User: The target is a bacterial RNA-directed DNA polymerase, possibly just one domain: MVIMQQPPEITVAYLFTEHLAKSPRLMEMILERGNMFKALARVRGNKGAPGIDKMTLEQLPGYLKRHWPKIREDLLNGRYKPSPVRRKEIPKPGGGVRLLGIPTVLDRLIQQAIGQVLQEIWDPDQRHI

The starting nanobody, numbered sequentially along its chain, is: QVQLVESGGGSVQAGGSLRLSCAASGTTSSIFAMGWFRQAPGKEREGVAALFRILSVTYYADSVKGRFTVSLDNAKNTVYLQMNSLKPEDTALYYCAAGKKFGDVVLDPDDYQYWGQGTQVTVSA

This is the structural model for those sequences.
């Protein structure tokens, strides 16, 4: 006989940006111009390969100039969805592969901007120092 | 320092489901990736699923895609692995891992700095 635990409410990976859209004041702080400029500088300084859309870090500022109003609206209203990661396989010495999932540079920018605002809130253990 | 504590392992018949939990504690502000790895006897540890903590961007090994779901409760610093349609080849010691790497979602154990002690999952035919 199979022992079946009642499944938890599951299903799909939690989309953190939808949760943040339920706190519009918080998302507005994340999307403020200064925070976004800081995040853009950080992502460009980290240098990384493009994701599934092949957009490079060099192309990102121009893309933002054209599309930021829509992206901002989607974030504020909970409609922003991260893209799938790009699969990349790197050979290992001795055989086999190393599997990377490379997010788009836009997703990296958004993650960085959110992380900058949430760092102090997210680590309550730092408050005891 | 980050501590990871897994729970939810056990025995189940093929076709069944289990949900693993991994609670993270300590200085978690620099943790951007969380993932699940597994190791069967006589085999190398392999990546199962990973996510980026903030956007919950996920990546799965081909052997589990469509059957396993990784998710995160940021308020509890807890990552879950829902395992459905289990097969005997899923039998392994399952480890939770946390990494500082920003940017890429990685299923390579070398990119993870913090590890739990593991929870056993056994799937009988």

How does it sit?

Expert: Every structure and binding effect here is computed, not measured. The binder's CDR2 lies against target Phe16, Pro82 and Gln111. Its CDR3 forms backbone hydrogen bonds with target Leu99 and Gly101, and salt bridges with target Arg98. Each mutant is compared with the parent, the best design so far.

User: Is R53I+V105I predicted to weaken binding?

Expert: Yes. In the parent, binder Arg53 in CDR2 has no lasting contact, while Val105 in CDR3 bonds through its backbone to target Gly101. The mutant cannot be placed reliably, so neither substitution can be singled out.

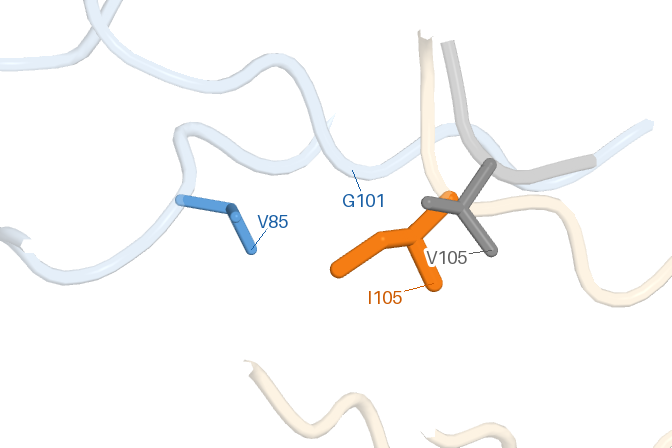
V105I near target Val85 and Gly101, with the old side chain gray, the new one orange and target residues blue. Here and below, any dashes link polar atoms that lie close in one sampled model; the description keeps to bonds found in a majority of the models.

User: How should Y59W rank against the parent?

Expert: Far below it in predicted binding. The binder's CDR2 Tyr59 nestles among target Val85, Arg87, Leu99, Leu100 and Gly101. Tryptophan leaves the binding mode uncertain, perhaps because its double ring is too large here.

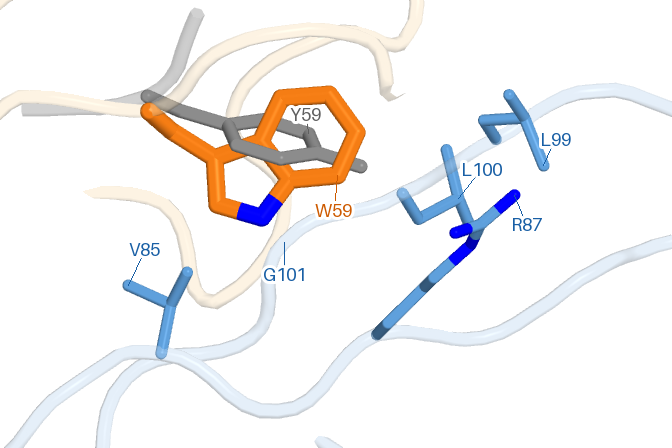
Y59W with target Val85, Arg87 and Leu99 to Gly101.

User: Is F102Y expected to bind more tightly?

Expert: No, less tightly. The binder's CDR3 Phe102 rests against target Gln111 and Gln112. Tyrosine adds only a hydroxyl, yet no dependable placement emerges, and the contacts don't say why.

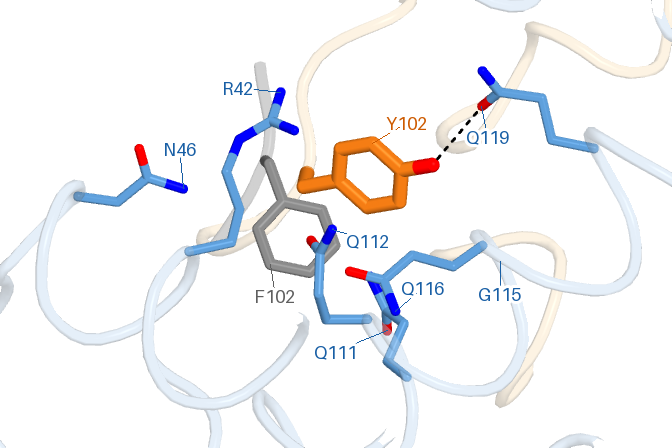
F102Y near target Gln111 and Gln112.

User: Does F52N help, hurt or do neither?

Expert: It helps predicted binding and becomes the parent. In CDR2, Phe52 leans on target Gln111, whereas Asn52 hydrogen-bonds to it. A small amide probably suits that polar partner better. The nanobody shifts, its Val105 gaining target Val85 and its Val106 leaving target Leu100.

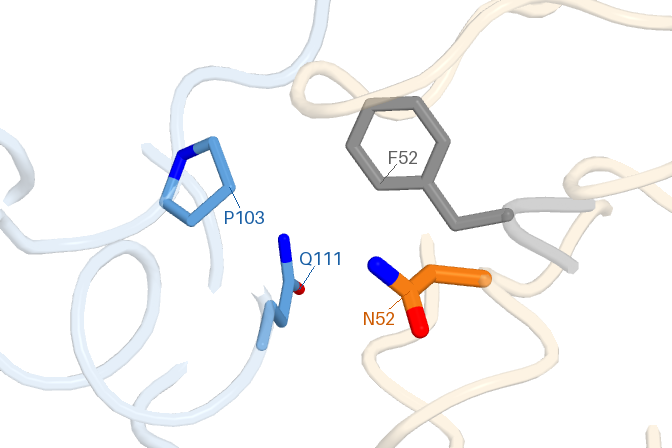
F52N with target Pro103 and Gln111.

User: Does G103N make it a weaker binder?

Expert: Yes, by prediction. The binder's CDR3 Gly103 grazes target Pro103 and Gln111. Asparagine brushes more residues without engaging any, the nanobody moves, and its Asn52 loses the bond to Gln111. There may be little room for a side chain.

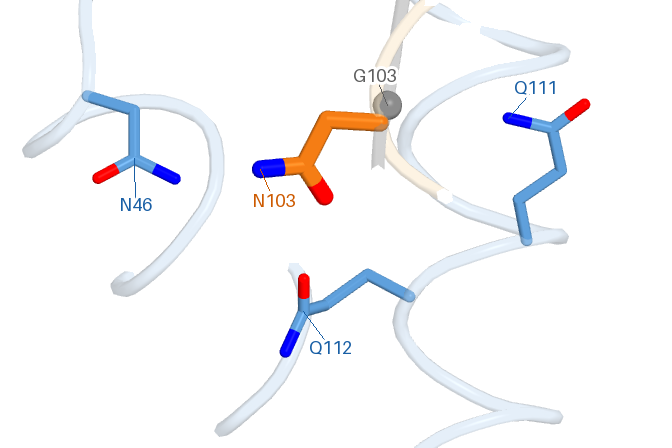
G103N with target Asn46, Gln111 and Gln112.

User: Where does N52Y rank?

Expert: Far below the parent in modelled binding. Binder Asn52 bonds to target Gln111, but tyrosine yields no trustworthy arrangement. With phenylalanine also trailing asparagine, this position seems to prefer a compact polar group to a ring.

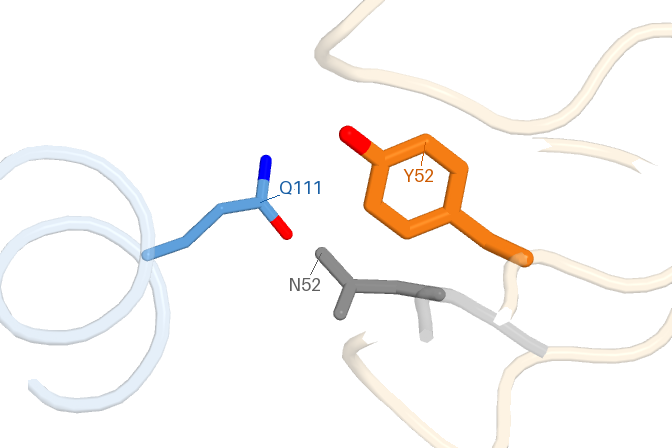
N52Y beside target Gln111.

User: Would G26V+F32R bind more tightly?

Expert: No, less tightly in the prediction. Neither CDR1 residue has a steady contact in the parent. Binder Val26 now skims target Pro8, and Arg32 skims target Gly115 and Gln119. Elsewhere the binder gains several contacts and loses that between its Val105 and target Val85, which leaves the decline unexplained.

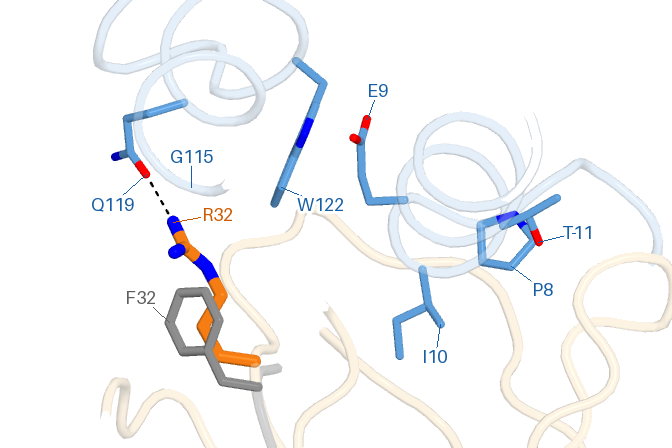
F32R near target Gly115, Gln119 and Trp122.

User: How do you rate V57P?

Expert: It hurts predicted binding. In CDR2, Val57 touches target Pro82, whereas proline meets target Val85. The binder repositions and its Asn52 loses the bond to target Gln111, possibly because proline constrains the loop's backbone.

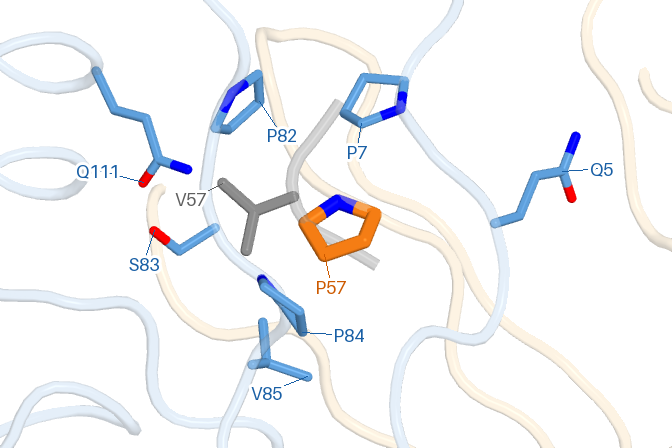
V57P near target Pro82, Val85 and Gln111.

User: Does R53I+S56G weaken binding?

Expert: No, predicted binding is far stronger, and this becomes the parent. Binder Arg53 by now touches target Val12 and Tyr14, and isoleucine keeps only Tyr14. Neighboring CDR2 position 56 has no stable contact either way.

The nanobody resettles, bringing its Phe32 onto target Leu118 and Gln119 and its Leu55 onto target Pro103. Some packing is lost, but binder Lys101 also leaves the like-charged target Arg98. Isoleucine may suit the nonpolar surroundings and glycine may free the loop, though their contributions cannot be separated.

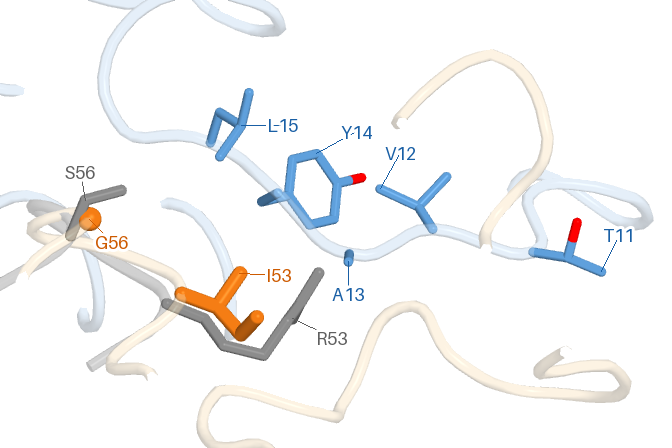
R53I+S56G near target Thr11 to Leu15.

User: How does L55F+Y59R rank?

Expert: Far below the parent in expected binding. Binder Leu55 fits against target Pro82, Pro103, Asp107 and Gln111, while Tyr59 fills its site and bonds to the backbone of target Leu100. The mutant has no reliable placement. Phenylalanine could crowd its site, or arginine could repel target Arg87.

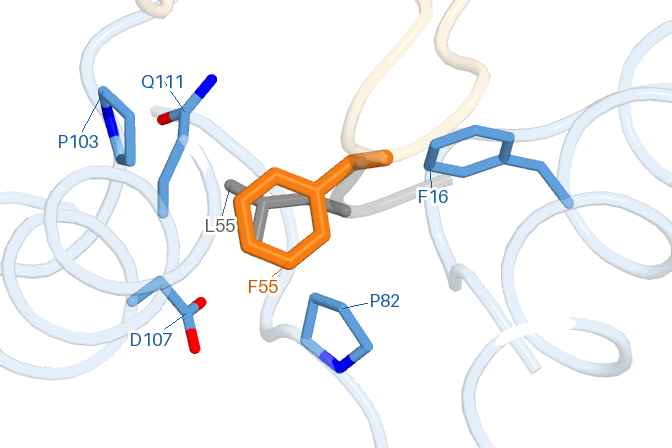
L55F with target Pro82, Pro103, Asp107 and Gln111.

User: On this parent, does F102Y bind more tightly?

Expert: No, about as tightly by prediction, so the parent stays. Like phenylalanine, binder Tyr102 contacts target Gln111, Gln112 and Gly115. It adds a hydrogen bond to Gln112 but loses target Gln119. Given the earlier decline, its effect appears to depend on the surrounding design.

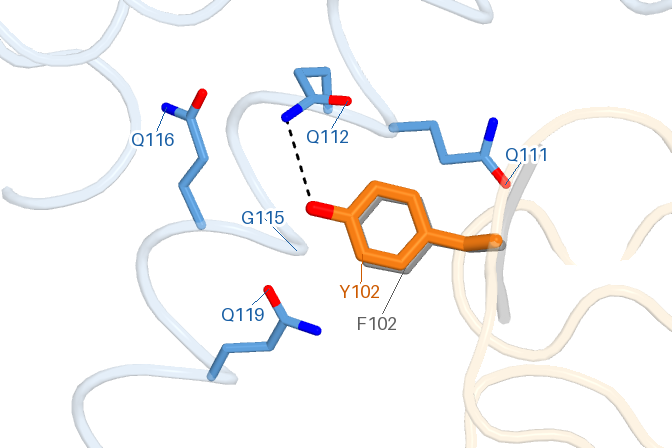
F102Y with target Gln111, Gln112, Gly115 and Gln119.

User: What is the verdict on I53L?

Expert: It helps modelled binding and is carried forward. Binder Ile53 touches target Tyr14, whereas leucine reaches target Val12 and Leu15 and forms a backbone hydrogen bond with target Phe16. Branching farther from the backbone may let the chains draw closer.

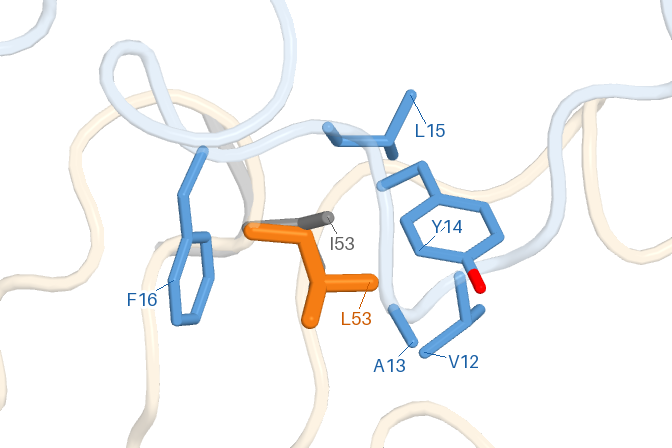
I53L along target Val12 to Phe16.

User: Is L55I a weaker binder?

Expert: Yes, it is predicted to be weaker. Binder Ile55 keeps target Asp107 and Gln111 but trades Pro82 and Pro103 for Tyr80, and binder Leu53 loses target Leu15. Since the two side chains are isomers, shape probably matters.

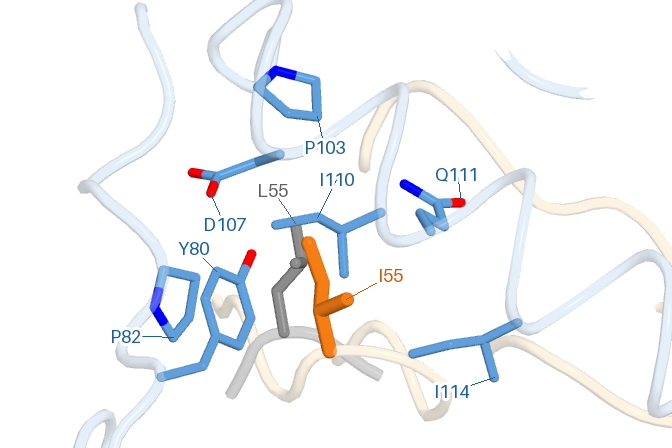
L55I with target Tyr80, Pro82, Pro103, Asp107 and Gln111.

User: Where would you place F102T+D104V?

Expert: Far below the parent in computed binding. In CDR3, Phe102 covers target Gln111, Gln112 and Gly115, while threonine only grazes Gln111. Binder Asp104 lightly brushes target Leu100 to Pro103, and valine settles against Ile102. Binder Leu53 again loses target Leu15. Removing the ring plausibly costs most, but neither substitution is tested alone.

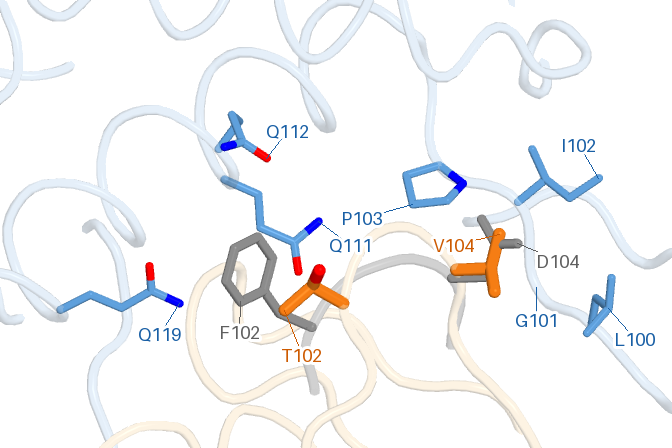
F102T+D104V near target Ile102, Gln111 and Gln112.

User: Does F32I+D110N bind more tightly?

Expert: No, predicted binding is far weaker. Binder Phe32 lies against target Leu118 and Gln119, and isoleucine holds neither. CDR3 position 110 makes no steady contact before or after. The binder shifts, loosening contacts at its Leu55, Phe102 and Val105. Isoleucine may lack the reach, although removing the charge at 110 could also matter.

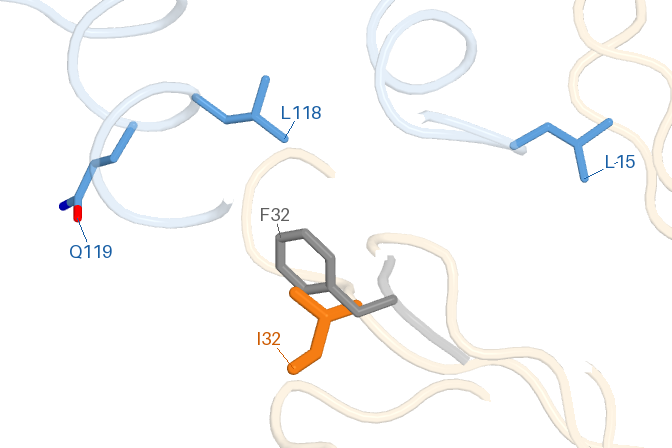
F32I with target Leu15, Leu118 and Gln119.

User: Is L51I helpful, harmful or neutral?

Expert: Harmful to predicted binding. The binder's CDR2 Leu51 touches target Phe16, and isoleucine loses that hydrophobic contact, perhaps because its bulk sits nearer the backbone. Binder Val105 also stops packing against target Gly101.

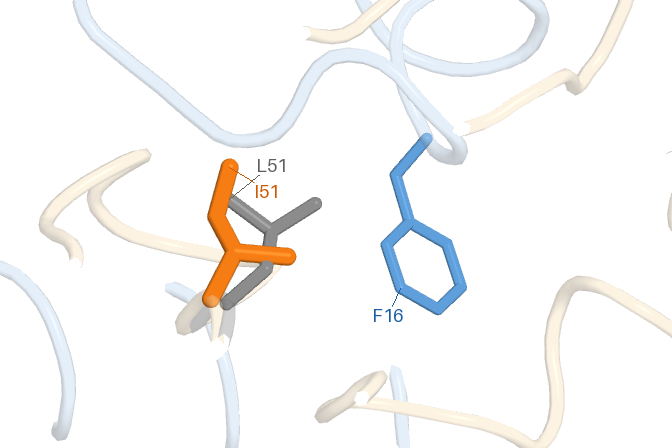
L51I beside target Phe16.

User: Does L53N+V106D weaken binding?

Expert: Yes, greatly, according to the prediction. Binder Leu53 meets target Val12, Leu15 and Phe16, and CDR3 Val106 meets target Leu100. The mutant's position is unresolved. Both substitutions put polar groups against greasy surfaces, so either could be responsible.

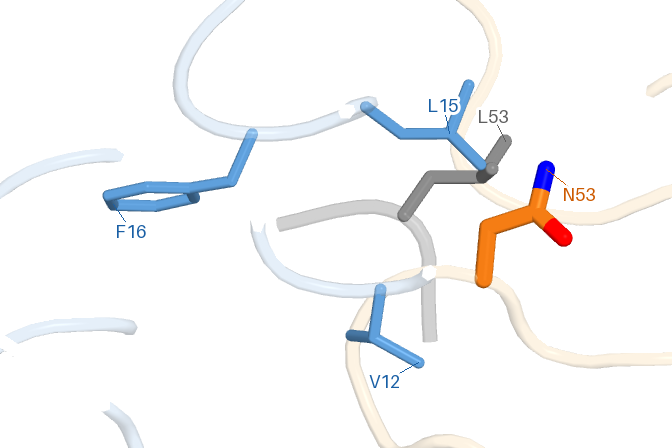
L53N with target Val12, Leu15 and Phe16.

User: How should L107K be ranked?

Expert: Far below the parent in predicted binding. The binder's CDR3 Leu107 both touches target Leu99 and bonds to its backbone. Lysine keeps the touch but loses the bond, and binder Leu53 loses target Leu15. A positive charge may also sit poorly near target Arg98.

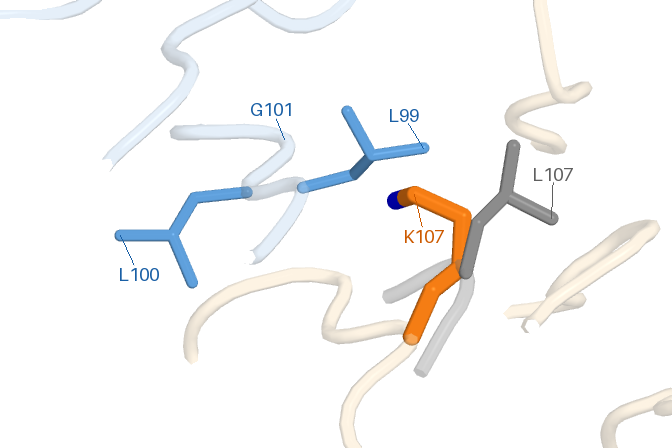
L107K with target Leu99, Leu100 and Gly101.

User: Which design is best overall?

Expert: The one carrying F52N+R53L+S56G, predicted to bind far better than the start, with a confidently modelled interface: QVQLVESGGGSVQAGGSLRLSCAASGTTSSIFAMGWFRQAPGKEREGVAALNLILGVTYYADSVKGRFTVSLDNAKNTVYLQMNSLKPEDTALYYCAAGKKFGDVVLDPDDYQYWGQGTQVTVSA

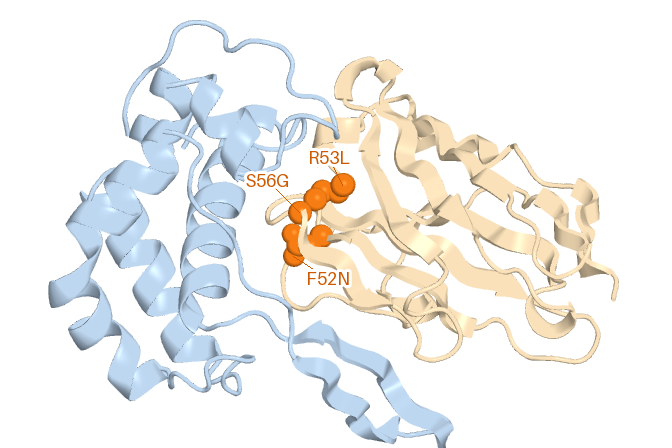
The final complex, with the target pale blue, the binder pale orange and side chains differing from the start as orange spheres.

User: What does this target want from a binder?

Expert: In CDR2, the predictions favor a small hydrogen-bonding Asn52 facing target Gln111, and leucines at 51, 53 and 55 against target Phe16, Val12 and Leu15, and Pro82 and Pro103, respectively. Binder Tyr59 suits the site around target Val85 and Arg87, and Gly56 is favored as part of a pair.

They also favor aromatic rings at binder positions 32 and 102, against the target's helical surface from Gln111 to Gln119, and glycine at binder position 103. Nonpolar binder residues 105 to 107 run along target Leu99 to Gly101, secured by backbone bonds. Binder Asp62, Asp108 and Asp111 pair with the target's positive charges, though they are never varied.

The predictions disfavor rings at binder position 52, proline at 57, tryptophan at 59, lysine at 107, and even isoleucine in place of those three CDR2 leucines.